Q: The target is the crossover junction endodeoxyribonuclease RusA: MEVWMPWPPSTNRIWRNVGKRTLLSKEARLFRNRARGELLAQGAANRQLAGRVAVEVVLYPKNGRAFDIDNKLKALLDALTFSRVWLDDGQVDEIRVVRGPQQEEARARVTIMEMAGGEHGHGTGEADGGGDDDA

The starting binder is a nanobody, numbered sequentially rather than by an antibody scheme: QVQLQESGGGLVQAGGSLRLSCAASGSDPSRYSFGWYRQAPGKEREQVAGILVLGATAYADSVKGRFTISRDNDTVYLQMNSLKPEDTAVYYCAARLPPPPPDPGGTAYWGQGTQVTVSS

The predicted pose of the binder on its target:
């Protein structure tokens, strides 16, 4: 499965303090809502992938300014979980993130490969032949 | 489209090792993700390992820690260590383009299969 996601906030910008409370920042809320809408429009939301997953992320910046690629992952993974693309990000066995070439609009491309979960003897026939599952 | 040819199957004693190879040819094999599948007699075909375009991997629980999928250019490998009699099956290589989300599967291209037999 391959989806496009909006440019995520850096991990240190996800939360803000309001008095004694920690809340999602405005930037993080806007990102999460936009990501959910785009994942829904792409048919990826509510897929509820339950098996082990491998994930690849290509980050396409809009300019040549430096950014830390590992700081972009948390918001992307949280948005995938919030949008019920999968059940929990603990399903991810391997993730790779790379810096892609500059583009006019900053975006992320996310590719997800699901392995069939531990239901092989019980879920007879659904994981047949191609490793293609209709979610 | 791509064409796949497996090799490296055979007979091995329990606890032994084999290395399967899958040679990919045709239109731009570098765009494909790859998987190794197996089918034992009387059982359904199951995916045992997969590798994405950038090299991220996933494994079935039954083989994790014993099998390693890897890719070198247009050849995909499955290193199988600590083999057990229950690993006896025909092993298939498959190639797939990740489809847009409305089509969760996409088209898979299959090799002919190679027999792996693990004696006790």
């Amino acid at each position: 499965m391959e989806v496009w996601m909006p440019w995520p906030p850096s991990t240190n910008r996800i939360w803000r303090n309001v008095g004694k409370r920690t809340l999602l920042s405005k930037e993080a809320r806007l990102f999460r809502n936009r990501a959910r809408g785009e994942l829904l429009a792409q048919g990826a939301a509510n897929r509820q992938l339950a098996g082990r997953v491998a994930v690849e992320v290509v980050l396409y910046p809009k300019n040549g300014r430096a950014f830390d690629i590992d700081n972009k992952l948390k918001a992307l993974l949280d948005a995938l979980t919030f949008s019920r693309v999968w059940l929990d990000d603990g399903q991810v066995d391997e993730i790779r993130v790379v810096r892609g070439p500059q583009q006019e609009e900053a975006r992320a491309r996310v590719t997800i490969m699901e392995m069939a979960g531990g239901e092989h003897g019980h879920g007879t026939g659904e994981a047949d032949g191609g490793g293609d599952d209709d979610a | 489209q791509v064409q796949l040819q497996e090799s490296g199957g055979g007979l091995v004693q329990a606890g032994g090792s084999l290395r399967l190879s899958c040679a990919a040819s045709g239109s731009d094999p570098s765009r494909y993700s790859f998987g190794w599948y197996r089918q034992a007699p009387g059982k359904e075909r199951e995916q045992v390992a997969g590798i994405l375009v950038l090299g991220a991997t996933a494994y079935a629980d039954s083989v994790k820690g014993r099998f390693t999928i890897s890719r070198d250019n247009d050849t995909v490998y499955l290193q199988m260590n600590s083999l057990k009699p229950e690993d006896t099956a025909v092993y298939y290589c498959a190639a797939r383009l990740p489809p847009p989300p409305p089509d969760p599967g996409g088209t898979a291209y299959w090799g002919q299969g190679t027999q792996v037999t693990v004696s006790s």

Where do they meet?

A: The binder's CDR2 lies against target strands carrying A54, E56, E94, R96 and M113. Its proline-rich CDR3 reaches target E2, V3 and Q42, and framework K64 forms a salt bridge with target D93. All structures and binding effects here are computed estimates, untested by experiment.

Q: Start with T57S and P98S. In CDR2, T57 hydrogen-bonds to target E94 through backbone and side chain; in CDR3, P98 rests on target E2. Does the pair sacrifice binding strength?

A: Yes, predicted strength falls sharply, and no reliable pose emerges. Losing proline may loosen CDR3, but this variant cannot separate the edits.

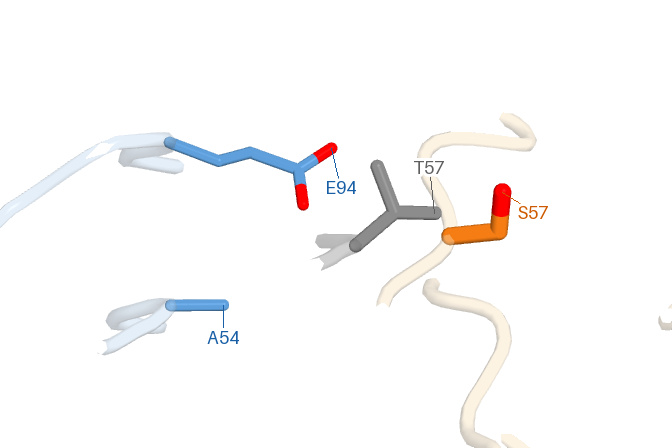
T57S near target A54 and E94, with the old side chain gray, the new one orange and target residues blue. In every panel, a dashed line is a polar contact in that particular model; only those that persist from model to model count as bonds in the text.

Q: A58, in CDR2, sits against target M115. How would A58F fare relative to the starting design?

A: Likely far worse. The model cannot place the binder convincingly, which suggests there is no room for a ring here.

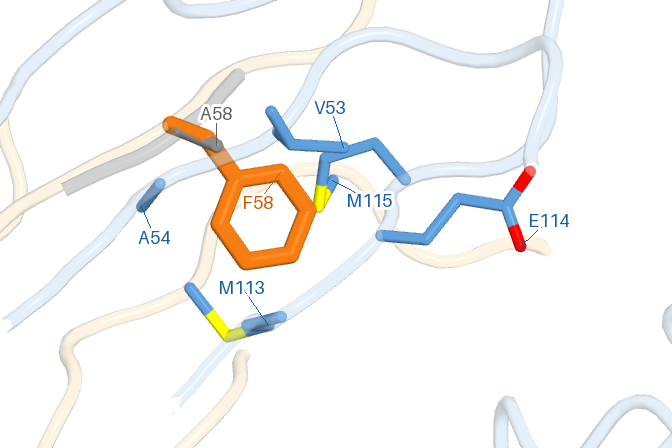
A58F, laid onto the earlier pose, near target A54, M113 and M115.

Q: Would T57S alone, at that contact with target E94, disrupt binding?

A: No, it enhances predicted binding, and this becomes the working design. Serine keeps only the backbone bond to E94, so the contacts don't explain the gain. The result does point to P98S as the trouble in the earlier pair.

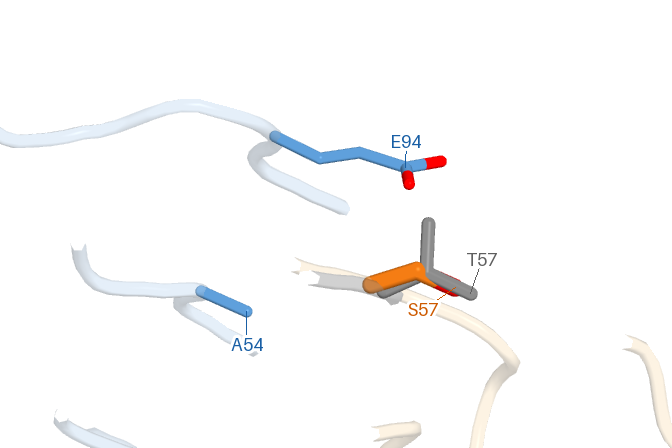
T57S beside target A54 and E94.

Q: In CDR3, D103 grazes target R47 and P104 now has no steady partner. Is the effect of D103W with P104Y on affinity positive, negative or null?

A: About null, as predicted, so neither is kept. The tryptophan lies on target M1, E2 and V3, the tyrosine packs and hydrogen-bonds with R47, and binder P98 gains contact with target E2. Added contact evidently need not bring added benefit.

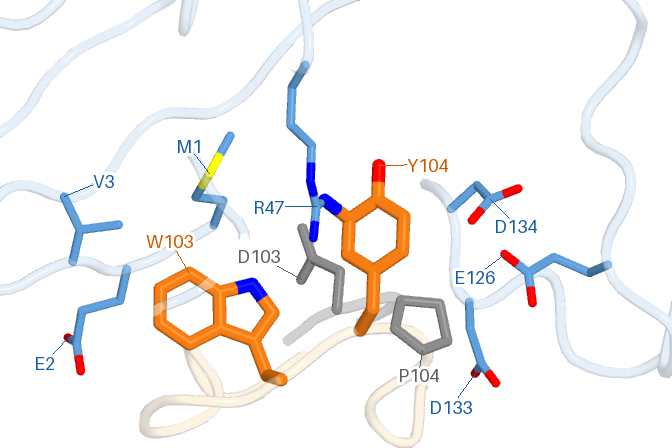
D103W and P104Y with target M1, E2, V3 and R47.

Q: Does A58V, a smaller enlargement against target M115, sacrifice strength?

A: Yes, heavily in the prediction, with no dependable pose. Since valine and phenylalanine both fare badly on their own, the space probably suits only a very small side chain.

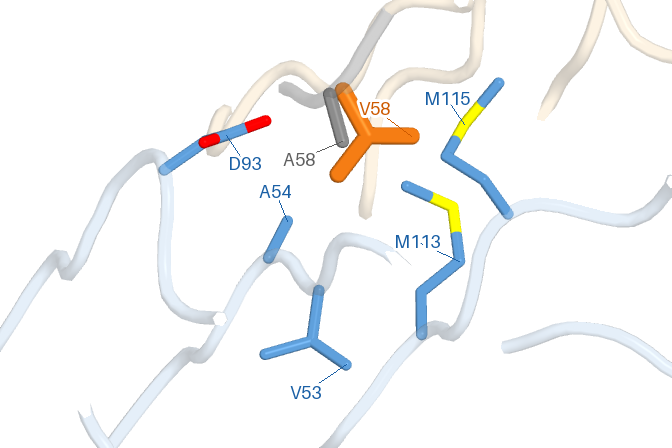
A58V, laid onto the earlier pose, near target A54, M113 and M115.

Q: In CDR2, L52 nestles against target A54, V55, E56, T111 and M113. L54 lies on target E56 and V98, its backbone bonding to target E56 and R96. How would L52F with L54H fare?

A: Likely far worse than the working design, with the binder's placement uncertain. Flat rings may fit poorly where the leucines sat, though either edit could be responsible.

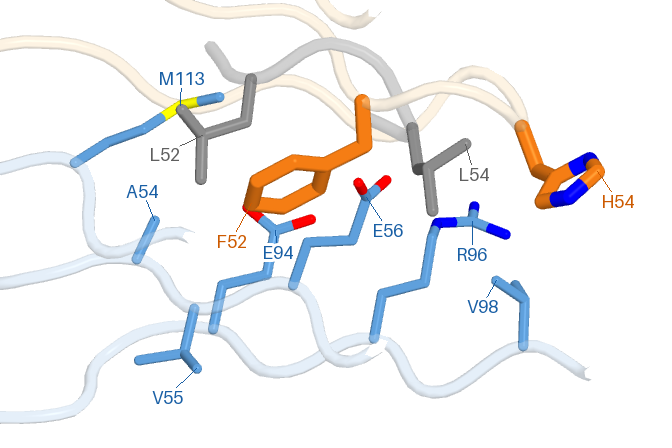
L52F and L54H among target A54, E56, R96, V98 and M113.

Q: V53, in CDR2, makes a backbone hydrogen bond to target E56, and P101, in CDR3, touches target E2, V3 and Q42. Would V53P with P101A disrupt binding?

A: No, modelled binding improves, and both join the working design. P53 only brushes E56. A101 touches target M1 and Q42 and bonds backbone to backbone with E2, while binder P102 gains contact with target G43. Alanine has the backbone NH that proline lacks, which may permit the new bond; P53 might also stiffen CDR2. Neither is tested alone.

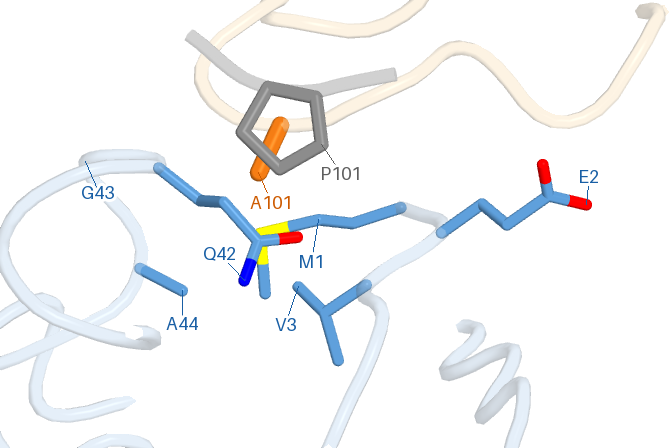
P101A with target M1, E2, V3 and Q42.

Q: G55, in CDR2, bonds through its backbone to target E56, and A101 holds those contacts with target M1, E2 and Q42. Is G55E with A101R positive, negative or null?

A: Strongly negative in the model. E55 keeps its backbone bond, but R101 merely skims E2. Binder P99 loses its backbone bond to E2 and L52 leaves target T111, although P102 picks up target M1, V3 and Q42. Arginine may displace CDR3, and glutamate may repel target E56.

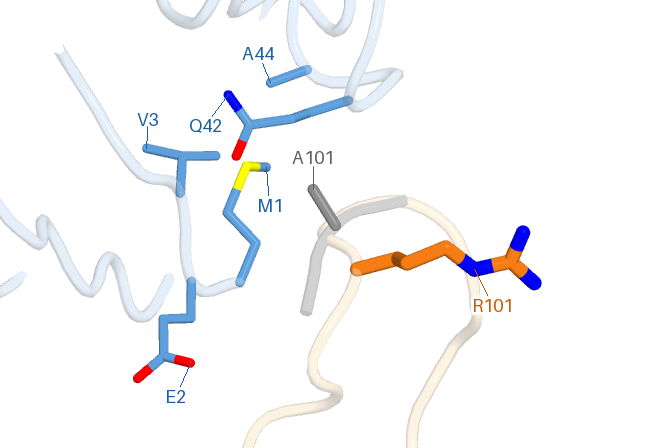
A101R near target M1, E2 and Q42.

Q: In CDR2, G50 lightly touches target M113 and M115, and P53 lightly touches target E56. Does G50Y with P53H sacrifice strength?

A: Yes, the predicted loss is large, and no trustworthy pose remains. Light contact need not mean spare room: tyrosine could crowd the methionines, or histidine could alter the loop.

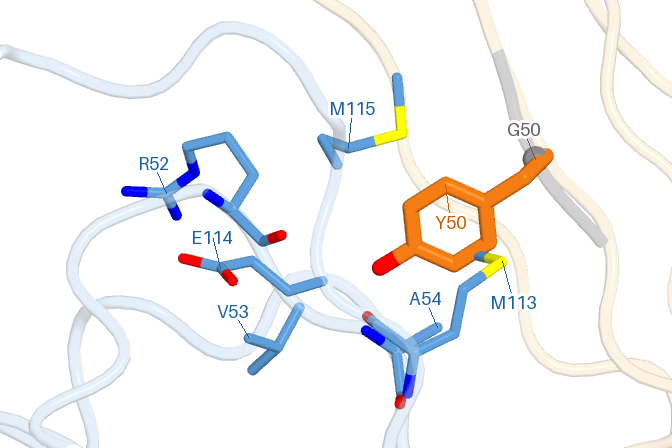
G50Y, laid onto the earlier pose, near target A54, M113 and M115.

Q: How would L52G with G55K fare, changing the leucine between target A54 and M113 and the glycine bonded to target E56?

A: Likely much worse; the model finds no clear way to dock it. Glycine removes the leucine's packing surface, and lysine may strain the CDR2 turn despite its attractive charge.

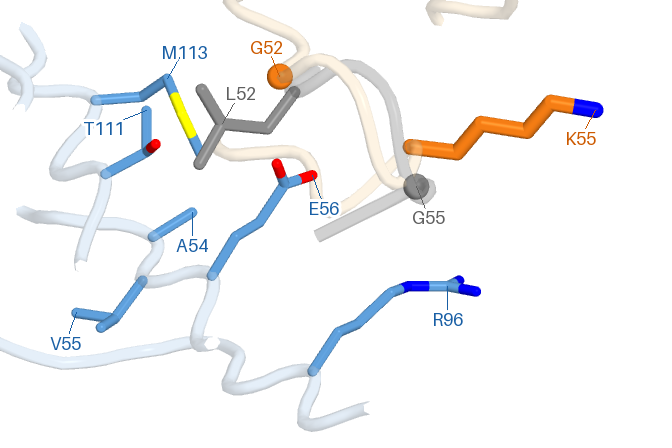
L52G and G55K with target A54, E56, R96 and M113.

Q: G55 still bonds to target E56, and P98 now leans on target T111. Would G55Y with P98N disrupt binding?

A: Yes, predicted binding is badly disrupted, without a credible pose. Glycine allows unusual backbone angles and proline restricts them, so either replacement could distort its loop.

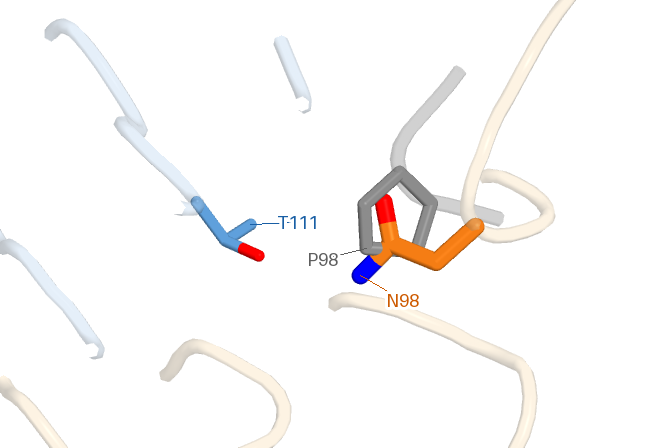
P98N, laid onto the earlier pose, beside target T111.

Q: L54 covers target V98 and, like G55, bonds to target E56. Is L54Y with G55S positive, negative or null?

A: Computed to be strongly negative, with the pose unresolved. Even a small side chain at binder position 55 may be unwelcome, but the bulky tyrosine is also a suspect.

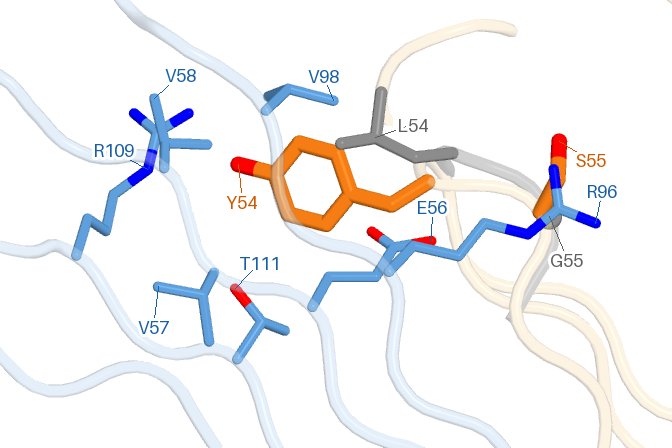
L54Y and G55S, laid onto the earlier pose, near target E56, R96 and V98.

Q: Does L52N with P100M sacrifice strength? L52 occupies the patch around target A54 and M113, while P100, in CDR3, just reaches target E2.

A: Yes, a great deal by prediction, and the binder has no settled position. Asparagine approaches leucine's size but is polar, probably a poor match for this patch. The lost proline may contribute.

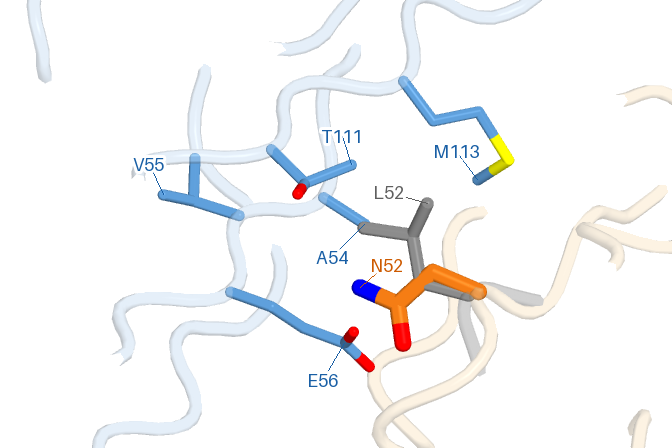
L52N, laid onto the earlier pose, among target A54, E56, T111 and M113.

Q: In CDR3, P99 bonds backbone to backbone with target E2. P102 touches target G43, and its backbone bonds to target R47. How would P99R with P102G fare?

A: Likely better, and both enter the working design. R99 keeps the E2 bond, and G102 makes a backbone-to-backbone bond with target Q42. Binder A101 trades Q42 for packing on target A44 and a backbone bond to R47, while P98 gains contact with E2. A more flexible loop may settle better here, though the credit cannot be divided.

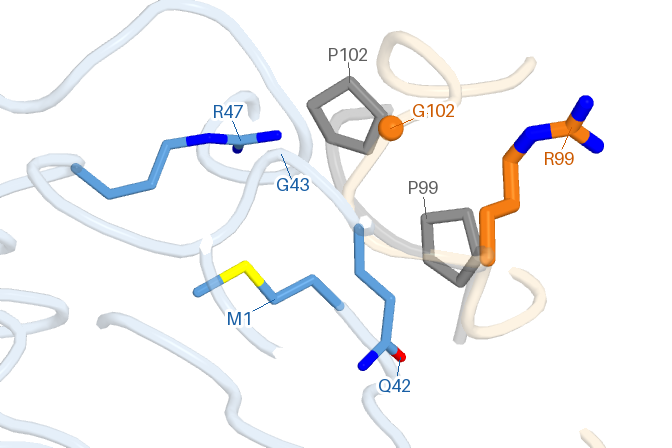
P102G and P99R with target M1, Q42, G43 and R47.

Q: G105, in CDR3, hardly touches target G131. Would G105D disrupt binding?

A: No, modelled binding looks undisturbed, but the edit is not kept. Aspartate finds no steady partner, and binder R96 loses its hydrogen bond to the backbone of target D133. That bond to the target's tail seems to matter little.

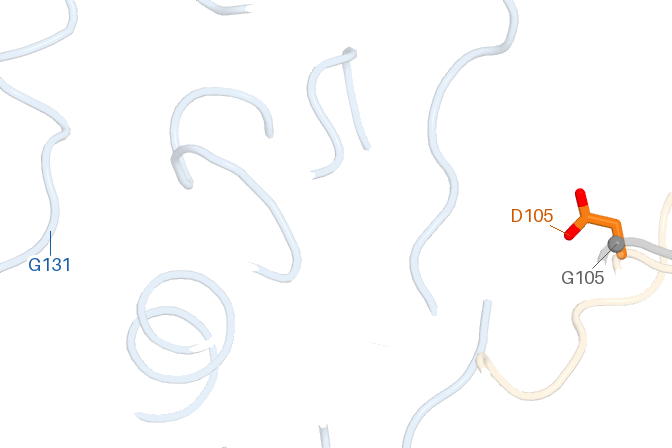
G105D near target G131.

Q: L52 packs around target A54 and M113, and A108, in CDR3, has no lasting contact. Is L52K with A108Y positive, negative or null?

A: Strongly negative as predicted, with no convincing complex. Although target E56 is nearby, burying a charge where leucine packed is probably costly. The tyrosine's share is unknown.

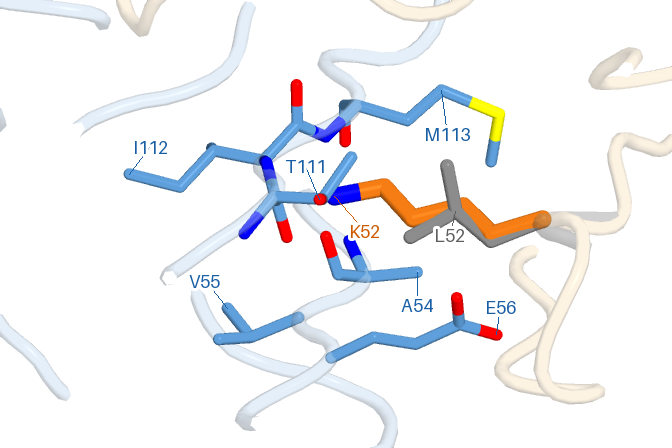
L52K, laid onto the earlier pose, among target A54, E56, T111 and M113.

Q: I51, in CDR2, grazes target M113, and P98 rests on target E2 and T111. Does I51Y with P98A sacrifice strength?

A: Yes, predicted strength drops. Y51 still only grazes M113, and A98 scarcely reaches T111. Binder G55 gains a backbone bond to target R96, but L52 loses T111 and binder R96 loses target D133. Proline's packing and rigidity may be missed, though the tyrosine could also disturb CDR2.

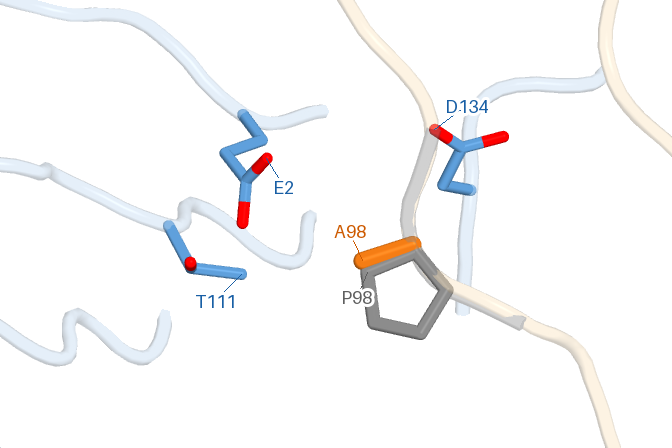
P98A near target E2 and T111.

Q: L54 lies on target E56 and V98, and the binder's R96, in CDR3, bonds to the backbone of target D133. How would L54F with R96Y fare?

A: Likely worse. F54 keeps the backbone bonds and packing and also reaches target V58, while Y96 only brushes target M113. The pose shifts, parting binder Q47 from target A116, L52 from target T111 and P98 from target E2. Either ring may nudge the binder out of its fit.

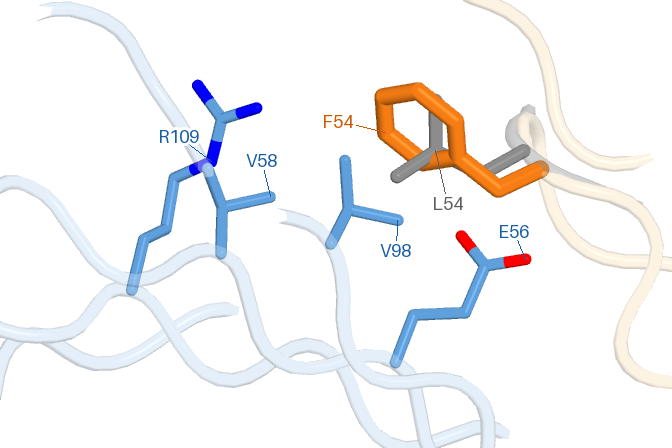
L54F with target E56, V58 and V98.

Q: Which design comes out best overall?

A: The one carrying V53P, T57S, P99R, P101A and P102G. It is predicted to bind far better than the start, with a confidently modelled interface: QVQLQESGGGLVQAGGSLRLSCAASGSDPSRYSFGWYRQAPGKEREQVAGILPLGASAYADSVKGRFTISRDNDTVYLQMNSLKPEDTAVYYCAARLPRPAGDPGGTAYWGQGTQVTVSS

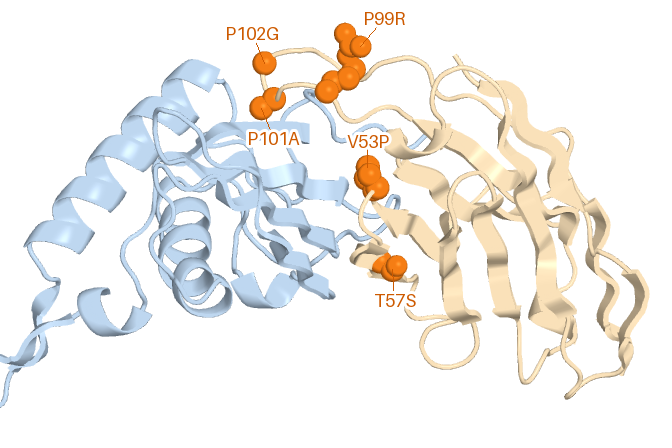
The whole final complex, target pale blue and binder pale orange, with side chains that differ from the start as orange spheres.

Q: What does this target want from a binder?

A: The predictions favor a close-fitting CDR2 whose backbone, from position 54 to 57, hydrogen-bonds to target E56, E94 and R96. They favor leucine at binder 52, on the patch around target A54 and M113, leucine at 54 over target V98, and glycine at 55. Every variant replacing one of these fares worse, though each carries a second edit. Single edits give firmer evidence for serine over threonine at 57, and for alanine at 58 against target M115.

In CDR3, they favor keeping P98 and letting the backbone of positions 99 to 102 meet target E2, Q42 and R47. Small residues at 101 and 102 suit this, in combination with P53 and R99. Framework Q47 and K64 add contacts with target M115 and D93, but are never varied.

The modelled results argue against extra bulk in CDR2, especially at 58, polar or charged residues at 52, and arginine at 101. Aromatics at 103 and 104, or aspartate at 105, bring no predicted gain.